The target is Protein EXORDIUM-like 6 (EXL6) from Arabidopsis thaliana.

Target sequence: REPPSQIPNGTLDLSLLWYGQFTPTQKERVHDFIESLNFDAKEGLDPKVSAWWKVVESYQERFEVKDIYRQKKSNRTVAPRIKVKVVRSYVDEKMKYGKELTMGNGEKLVETAIGNMSKVVPVVLLSAQVRAHGVGFCDGTCQHNALAKIKGQKEPRRYIMVSNPEVECPGECAWPFHTADKGPRGMTYQPASGEVGADALVIQLATGLADLATNPDLTKSLFKSETTPYNDDVKKNHESSSMYIVDPATKCTRVFGSGAFPGFTGRIRVDPITGGAFNSHGINHLKFLIPSIWDPKTKSCWTPM

Starting minibinder sequence: SPEERAEKKLTQLRYEIYWLEMDIKYLEELVREAEELGDPELIKFAERFLEFLEKLIKELEEALKELKKGDPEVEEAKEKLEELKKRIEELRKKLEELKE

A model of the two together, with the target as the first chain:
Amino acid sequence: REPPSQIPNGTLDLSLLWYGQFTPTQKERVHDFIESLNFDAKEGLDPKVSAWWKVVESYQERFEVKDIYRQKKSNRTVAPRIKVKVVRSYVDEKMKYGKELTMGNGEKLVETAIGNMSKVVPVVLLSAQVRAHGVGFCDGTCQHNALAKIKGQKEPRRYIMVSNPEVECPGECAWPFHTADKGPRGMTYQPASGEVGADALVIQLATGLADLATNPDLTKSLFKSETTPYNDDVKKNHESSSMYIVDPATKCTRVFGSGAFPGFTGRIRVDPITGGAFNSHGINHLKFLIPSIWDPKTKSCWTPM
Amino acid sequence: SPEERAEKKLTQLRYEIYWLEMDIKYLEELVREAEELGDPELIKFAERFLEFLEKLIKELEEALKELKKGDPEVEEAKEKLEELKKRIEELRKKLEELKE
């Protein structure tokens, strides 16, 4: 029997914890991006941010045994939606645990983000002054999906921690809005919001949300790889052909459009008024640059354009 | 309606041609920098980007063929694309010279 899907039924409730100082633009971009995941109106420009999220939602179809009575013609093209909702937004500008986070301090922030809420996914967003140790930031990852044991709770809790994309390794975590630190010199672009730290934060949050939703237990490997698409040197640092586990969005790191290759995002657009790069449309005519995600139907990274 | 779909497609293609020109300008700057520095990695990157643009031009040419023959806006778009194609051909020549 195939393992059951563990993507939350109907709603993904997020509790955001903003650790350190963030600009109003960073906060607005994250909230607008999250709302745009739910925006599927017929009006508006394509490609939509929600079209990307529909690839995530389609993973529900891959892990469920279908009831023949539920597969009417009228229902075969409609996947269940996963509505993403921010149910709490907590700001710690004073940085209770300082600028250098241990793994333990990070887990205490997760505890704070959860509070008394039994069914939320805590998302800890780290400002530019903060360094988190032990999670692999600047060593192949810019967001961290993990399980934390929470005092007084029977089951461990899933969380996302998102690095500060402006200061700690911006060539890895803020590309293409910053020159790449490793690999080809590469092309760079301006952020659509006008702030590198806002639009890069959306990229990393999008990656984290997609990987969480497609592998919510962290107990299953959807893909195994000796390398990622954009770091051929990972193979040199691993001794086994099965050592590297890659989630669907992480598998498509640095792919933003069709035709991507190291140093080039692939096909994207530039807003003629703002000069900002984008590949998708959200609410209120906002434009976003979002990462790709692996599409198992086509066996390739799904790109907005 | 088929007329509405054709008009939306033309609008999108004209937008794509505008961005192609922006990409060509970037490539022209990149080739100039490659010539000044003599950097083989920059030359290699420029060549891959040029290959991407050559493929994009072919896609846009095929897409324009599917639109109404003789439509003044379609013909204008074809003329602009041909102009950009010539600039790409010149860049191809320059890159081949730099590789020597």

All the structures and binding outcomes here are computed predictions, and none has been measured.

## Mutant 1

Is the target predicted to be bound less tightly after F49M?

Prediction: Yes, less tightly. In the starting design, Phe49 on the binder's second helix rests against the target's Met187 and Phe264. With methionine there, the binder cannot be placed reliably. A flexible chain may fill this hydrophobic patch less well than the ring does. The starting design remains the current lead.

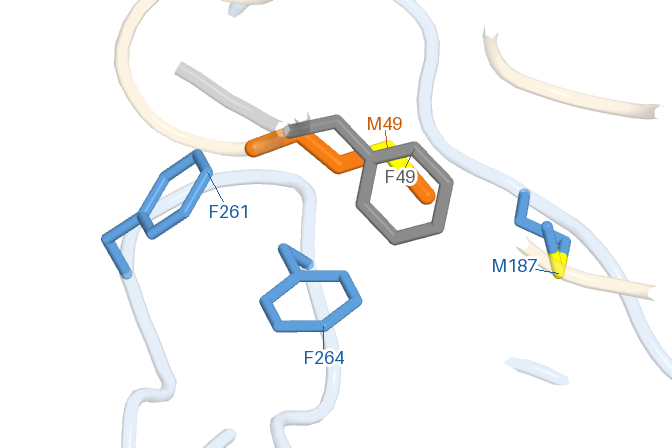
F49M is shown with the old side chain in gray, the new one in orange, and the target's Met187, Phe261 and Phe264 in blue. Here and below, any dashes link polar atoms that lie close in one sampled model; the text goes by what most predictions agree on, which may be fewer bonds.

## Mutant 2

Could you tell me whether K8H improves the predicted affinity for the target?

Prediction: No, affinity is about steady. At position 8, on the binder's first helix, neither lysine nor histidine keeps a contact with the target. Elsewhere, hydrogen bonds form to the backbone of target Val270 and Met187, while the losses include binder Glu16's salt bridge to target Arg269. These changes may offset each other. The swap is not kept.

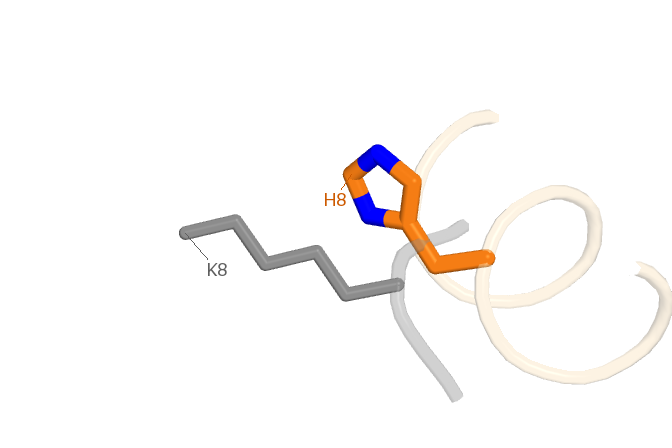
K8H is shown with no target residue close enough to draw.

## Mutant 3

Should I expect K8A to boost binding?

Prediction: No, expect little change. Alanine, like lysine, makes no lasting target contact, although binder Trp19 gains a hydrogen bond to the backbone of target Val270. Simply removing the positive charge at position 8 seems insufficient, and the current lead stands.

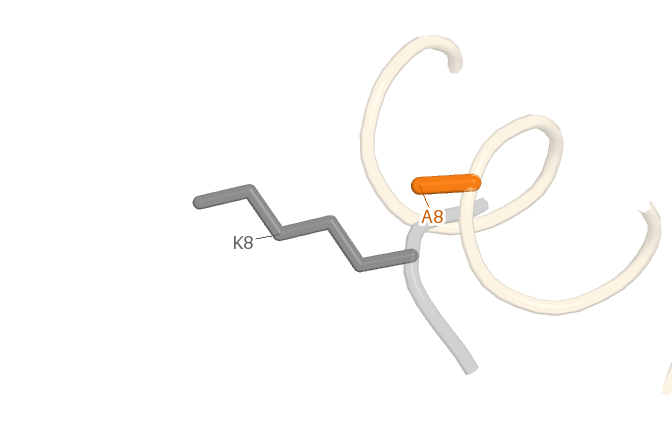
K8A is shown with no target residue within drawing range.

## Mutant 4

Is the K8L mutant expected to hold onto the target as well as the current lead?

Prediction: Yes, and even better. Leucine also has no consistent partner on the target. Binder Trp19 gains the hydrogen bond to target Val270's backbone, but histidine and alanine bring that same bond without benefit, so the contacts do not explain the improvement. K8L is carried forward.

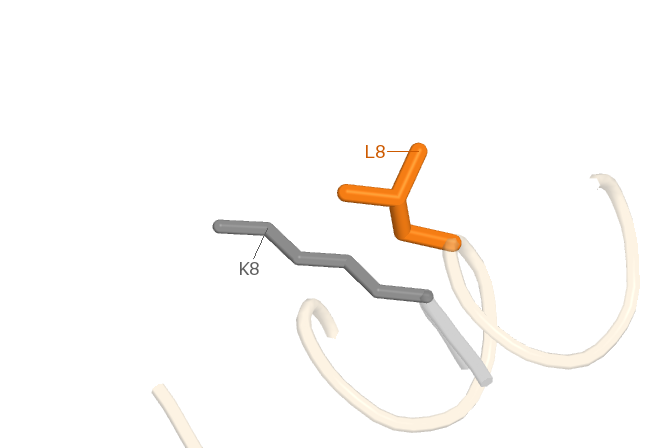
K8L is shown without target residues, none being near enough.

## Mutant 5

Will the modelled binding be less tight after E33Y?

Prediction: Yes, far less tight. Glu33, on the binder's first helix, forms a salt bridge with target Arg185. Tyrosine is bulkier and uncharged, and the mutant has no dependable position on the target. Losing the charge pair is a plausible cause, though the ring may also fit poorly. Glu33 stays.

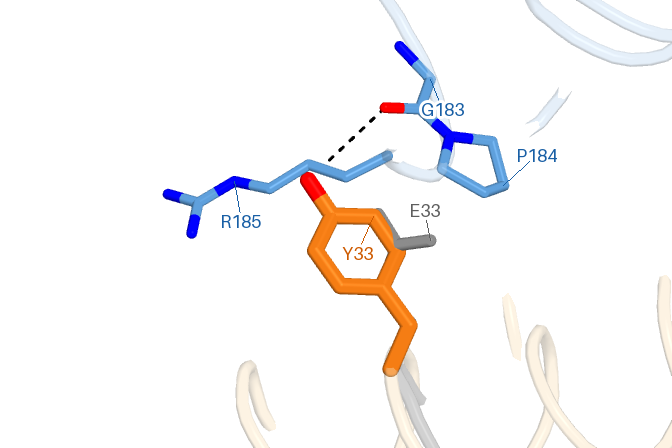
E33Y is shown with target Gly183, Pro184 and Arg185, the old binder overlaid on the new pose.

## Mutant 6

Can you tell me whether D23L improves the computed affinity?

Prediction: No, affinity is roughly unchanged. Asp23, on the binder's first helix, has no regular target contact, whereas leucine reaches the target's Met187 and Phe264. The binder shifts, bringing its Leu8 and Thr11 against target Pro272. However, its Glu16 loses the salt bridge to target Arg269, and its Trp19 loses the hydrogen bond to target Val270. The new packing may only repay those losses. The swap is set aside.

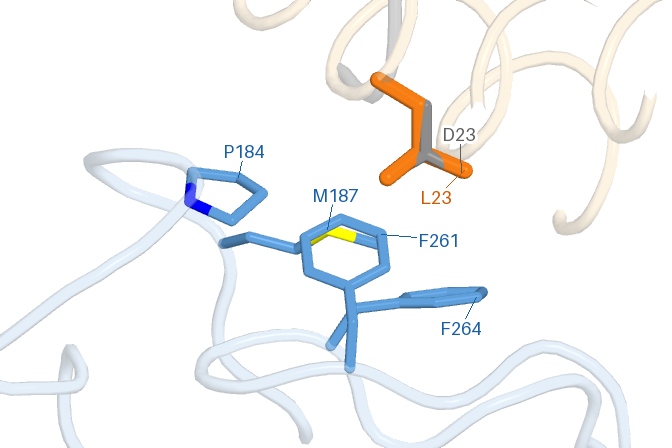
D23L is shown with target Pro184, Met187, Phe261 and Phe264, the old binder overlaid on the new pose.

## Mutant 7

Should I expect F45K to boost binding?

Prediction: No, expect a steep decline. Phe45, on the binder's second helix, lies across the target's Pro184, Gly186, Met187, Phe261 and Gly263. With lysine, no trustworthy arrangement of the complex emerges. This largely nonpolar loop surface probably offers little to compensate for burying a charge. The current lead keeps Phe45.

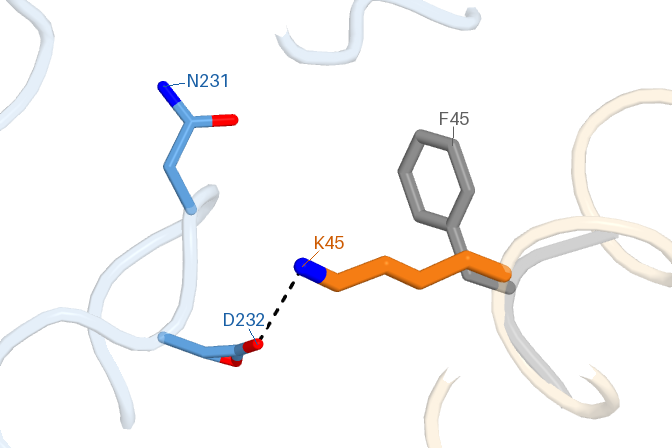
F45K is shown with target Asn231 and Asp232, the old binder overlaid on the new pose.

## Mutant 8

Is the D23M mutant predicted to hold onto the target as well as the current lead?

Prediction: Yes, and far better. Where aspartate has no stable partner, methionine touches target Tyr189. The binder shifts so that its Leu8 and Gln12 meet target Leu45, and Gln12 hydrogen-bonds to the backbone of target Asp46. Binder Trp19 loses its hydrogen bond to target Val270, and binder Phe45 gives up some packing.

Since leucine brings no gain in the same setting, hydrophobicity alone is an unlikely explanation. Methionine's longer, unbranched chain may let the helix settle more favorably. D23M joins K8L in the current lead.

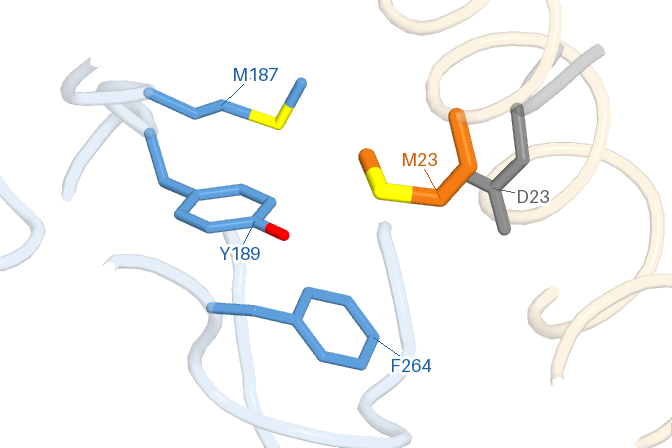
D23M is shown with the target's Met187, Tyr189 and Phe264.

## Mutant 9

Is the target expected to be bound less tightly after E16W+L56Y?

Prediction: Yes, much less tightly. Glu16 on the binder's first helix forms salt bridges with target Arg267 and Arg269, while Leu56 on its second helix leans on Arg267. The mutant finds no convincing placement. Lost charge pairing and crowding by larger rings are both plausible, but neither swap can be blamed alone. Both are dropped.

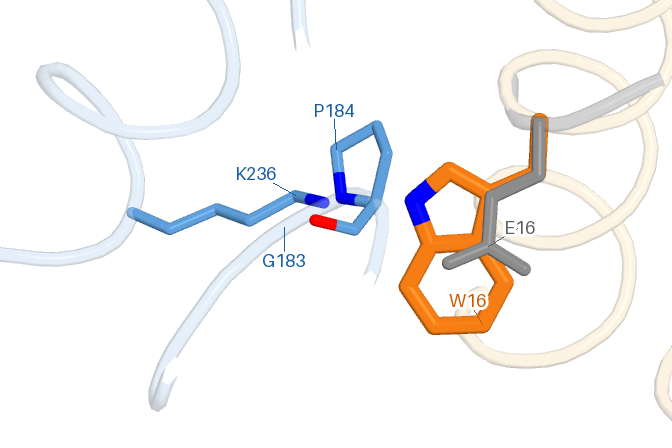
E16W is shown with target Gly183, Pro184 and Lys236, the old binder overlaid on the new pose.

## Mutant 10

Could you tell me whether E16Q+Y26Q+F52L improves the modelled affinity?

Prediction: No, affinity drops. Binder Gln16 touches target Arg267 and hydrogen-bonds to target Ile268's backbone, but lacks glutamate's salt bridges. Binder Gln26 keeps tyrosine's contact with target Met187, while its hydrogen bond moves along the target backbone from Arg185 to Thr188. On the second helix, binder Leu52 retains phenylalanine's contacts with target Gly259 and Phe264 but misses Arg267. Poorer engagement of the arginines may be responsible, though the swaps are not separated here. None is kept.

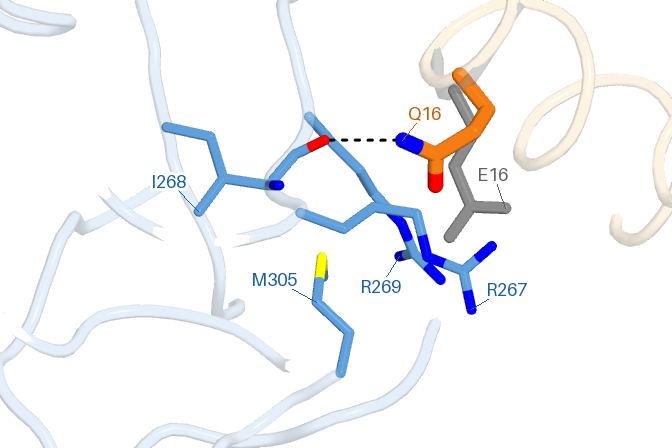
E16Q is shown with the target's Arg267, Ile268, Arg269 and Met305.

## Mutant 11

Should I expect W19F+M22L+F49I to boost binding?

Prediction: Yes, a boost is likely. On the binder's first helix, Phe19 keeps tryptophan's contacts with target Phe264 and Arg267 through Val270, and presses against target Tyr189 instead of hydrogen-bonding to it. Binder Leu22 adds target Met187 to methionine's contact with Val270. Binder Ile49 meets target Phe261, where phenylalanine meets Phe264.

Binder Tyr15 also gains a backbone-to-backbone hydrogen bond with target Val270. The more compact hydrophobic side chains may let the helices seat more closely, but the credit belongs to the set. All three swaps enter the current lead.

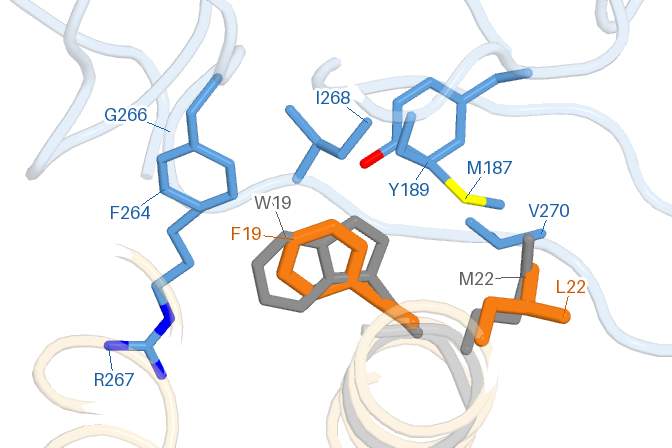
W19F+M22L is shown with target residues including Met187, Tyr189, Phe264 and Val270.

## Mutant 12

Is the Y26Q mutant still expected to hold onto the target as well as the current lead?

Prediction: Yes, about as well. Binder Tyr26 lies against the target's Gly186 and Met187. Glutamine keeps the Met187 contact and hydrogen-bonds to the target backbone at Gly186 and Thr188, while nearby packing rearranges. Polar bonds apparently can replace the ring here, which suggests that the predicted decline in mutant 10 owes more to its other swaps, although the background differs. Tyr26 is retained.

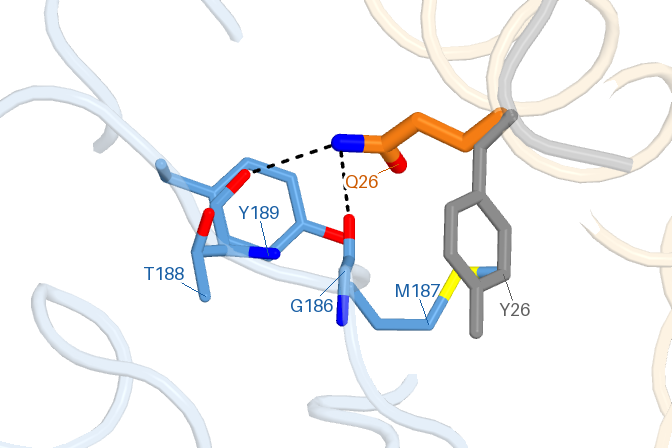
Y26Q is shown with the target's Gly186, Met187, Thr188 and Tyr189.

## Mutant 13

Will the computed binding be less tight after M23L+F45T+F52W?

Prediction: No, about equally tight. Binder Leu23 keeps methionine's contact with target Phe264 but loses Met187. Binder Thr45 only grazes target Phe261, giving up phenylalanine's broad footprint. Binder Trp52 adds target Gly266 to the existing contacts with Phe264 and Arg267. The larger ring might offset the losses, or those losses may cost little in this setting. The current lead is unchanged.

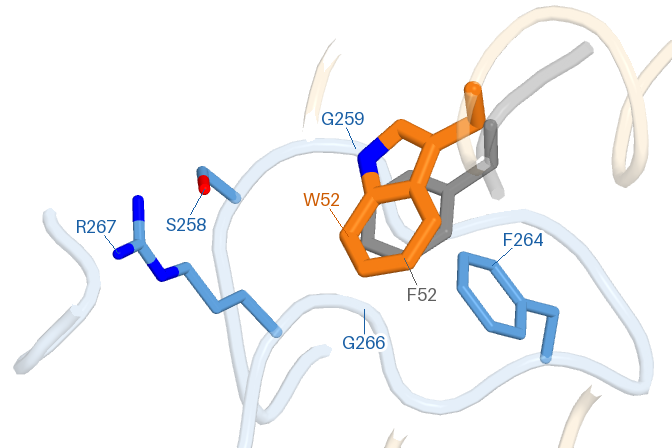
F52W is shown with the target's Ser258, Gly259, Phe264, Gly266 and Arg267.

## Mutant 14

Can you tell me whether F19R+I49F improves the predicted affinity?

Prediction: No, affinity drops sharply. Binder Phe19 nestles among target Tyr189, Phe264 and Arg267 through Val270, and binder Ile49 touches target Phe261. How the mutant would sit is uncertain. Phenylalanine at 49 is accommodated in earlier leads, so suspicion falls on Arg19, which would put a positive charge in a hydrophobic site beside the target's arginines. The pair does not isolate that effect, and neither swap is kept.

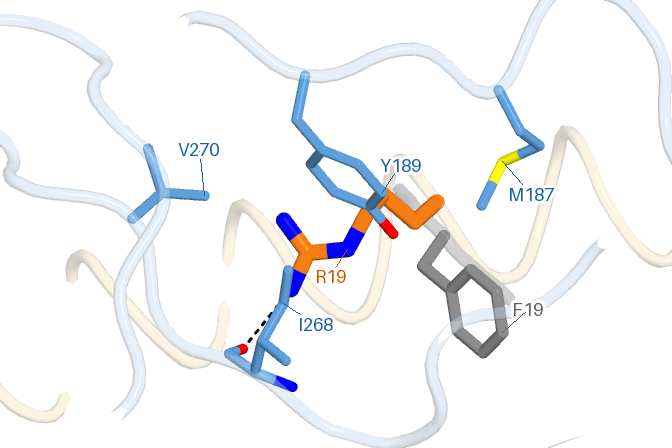
F19R is shown with target Met187, Tyr189, Ile268 and Val270, the old binder overlaid on the new pose.

## What the predictions favor

The best design overall is mutant 11, carrying K8L+W19F+M22L+D23M+F49I. It is predicted to bind far better than the start, with a confidently modelled interface.

Final sequence: SPEERAELKLTQLRYEIYFLELMIKYLEELVREAEELGDPELIKFAERILEFLEKLIKELEEALKELKKGDPEVEEAKEKLEELKKRIEELRKKLEELKE

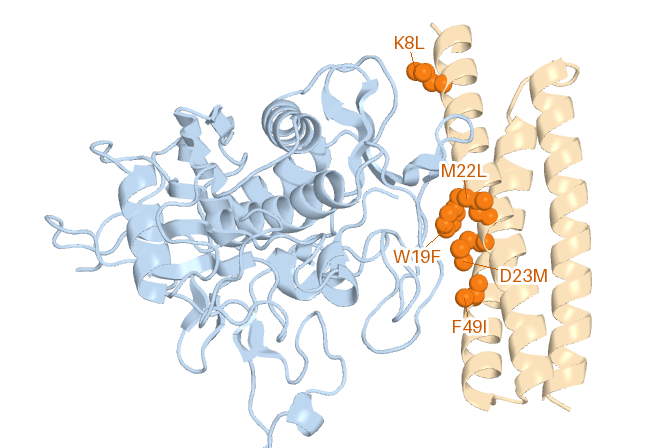
The whole final complex shows the target in pale blue and the binder in pale orange, with side chains that differ from the start as orange spheres.

The predictions favor a hydrophobic center, with binder Phe19, Leu22 and Met23 covering the target's Met187, Tyr189, Phe264 and Val270. Along the same helix, binder Tyr15 and Tyr18 lie against target Val270 through Pro272, and binder Leu8 meets target Leu45. From the second helix, binder Phe45, Ile49 and Phe52 cover the target loop bearing Phe261 and Phe264.

Around that center, they favor acidic side chains facing arginines: binder Glu16 pairs with target Arg267 and Arg269, and binder Glu59 with Arg267. Binder Glu33 is also worth keeping, although its earlier salt bridge is not seen in the final complex. Position 26 accepts tyrosine or glutamine.

They disfavor lysine at 45, tyrosine at 33 and methionine at 49. On the less direct evidence of combined swaps, they also argue against arginine at 19, removing the charge at 16, and placing bulky rings at both 16 and 56.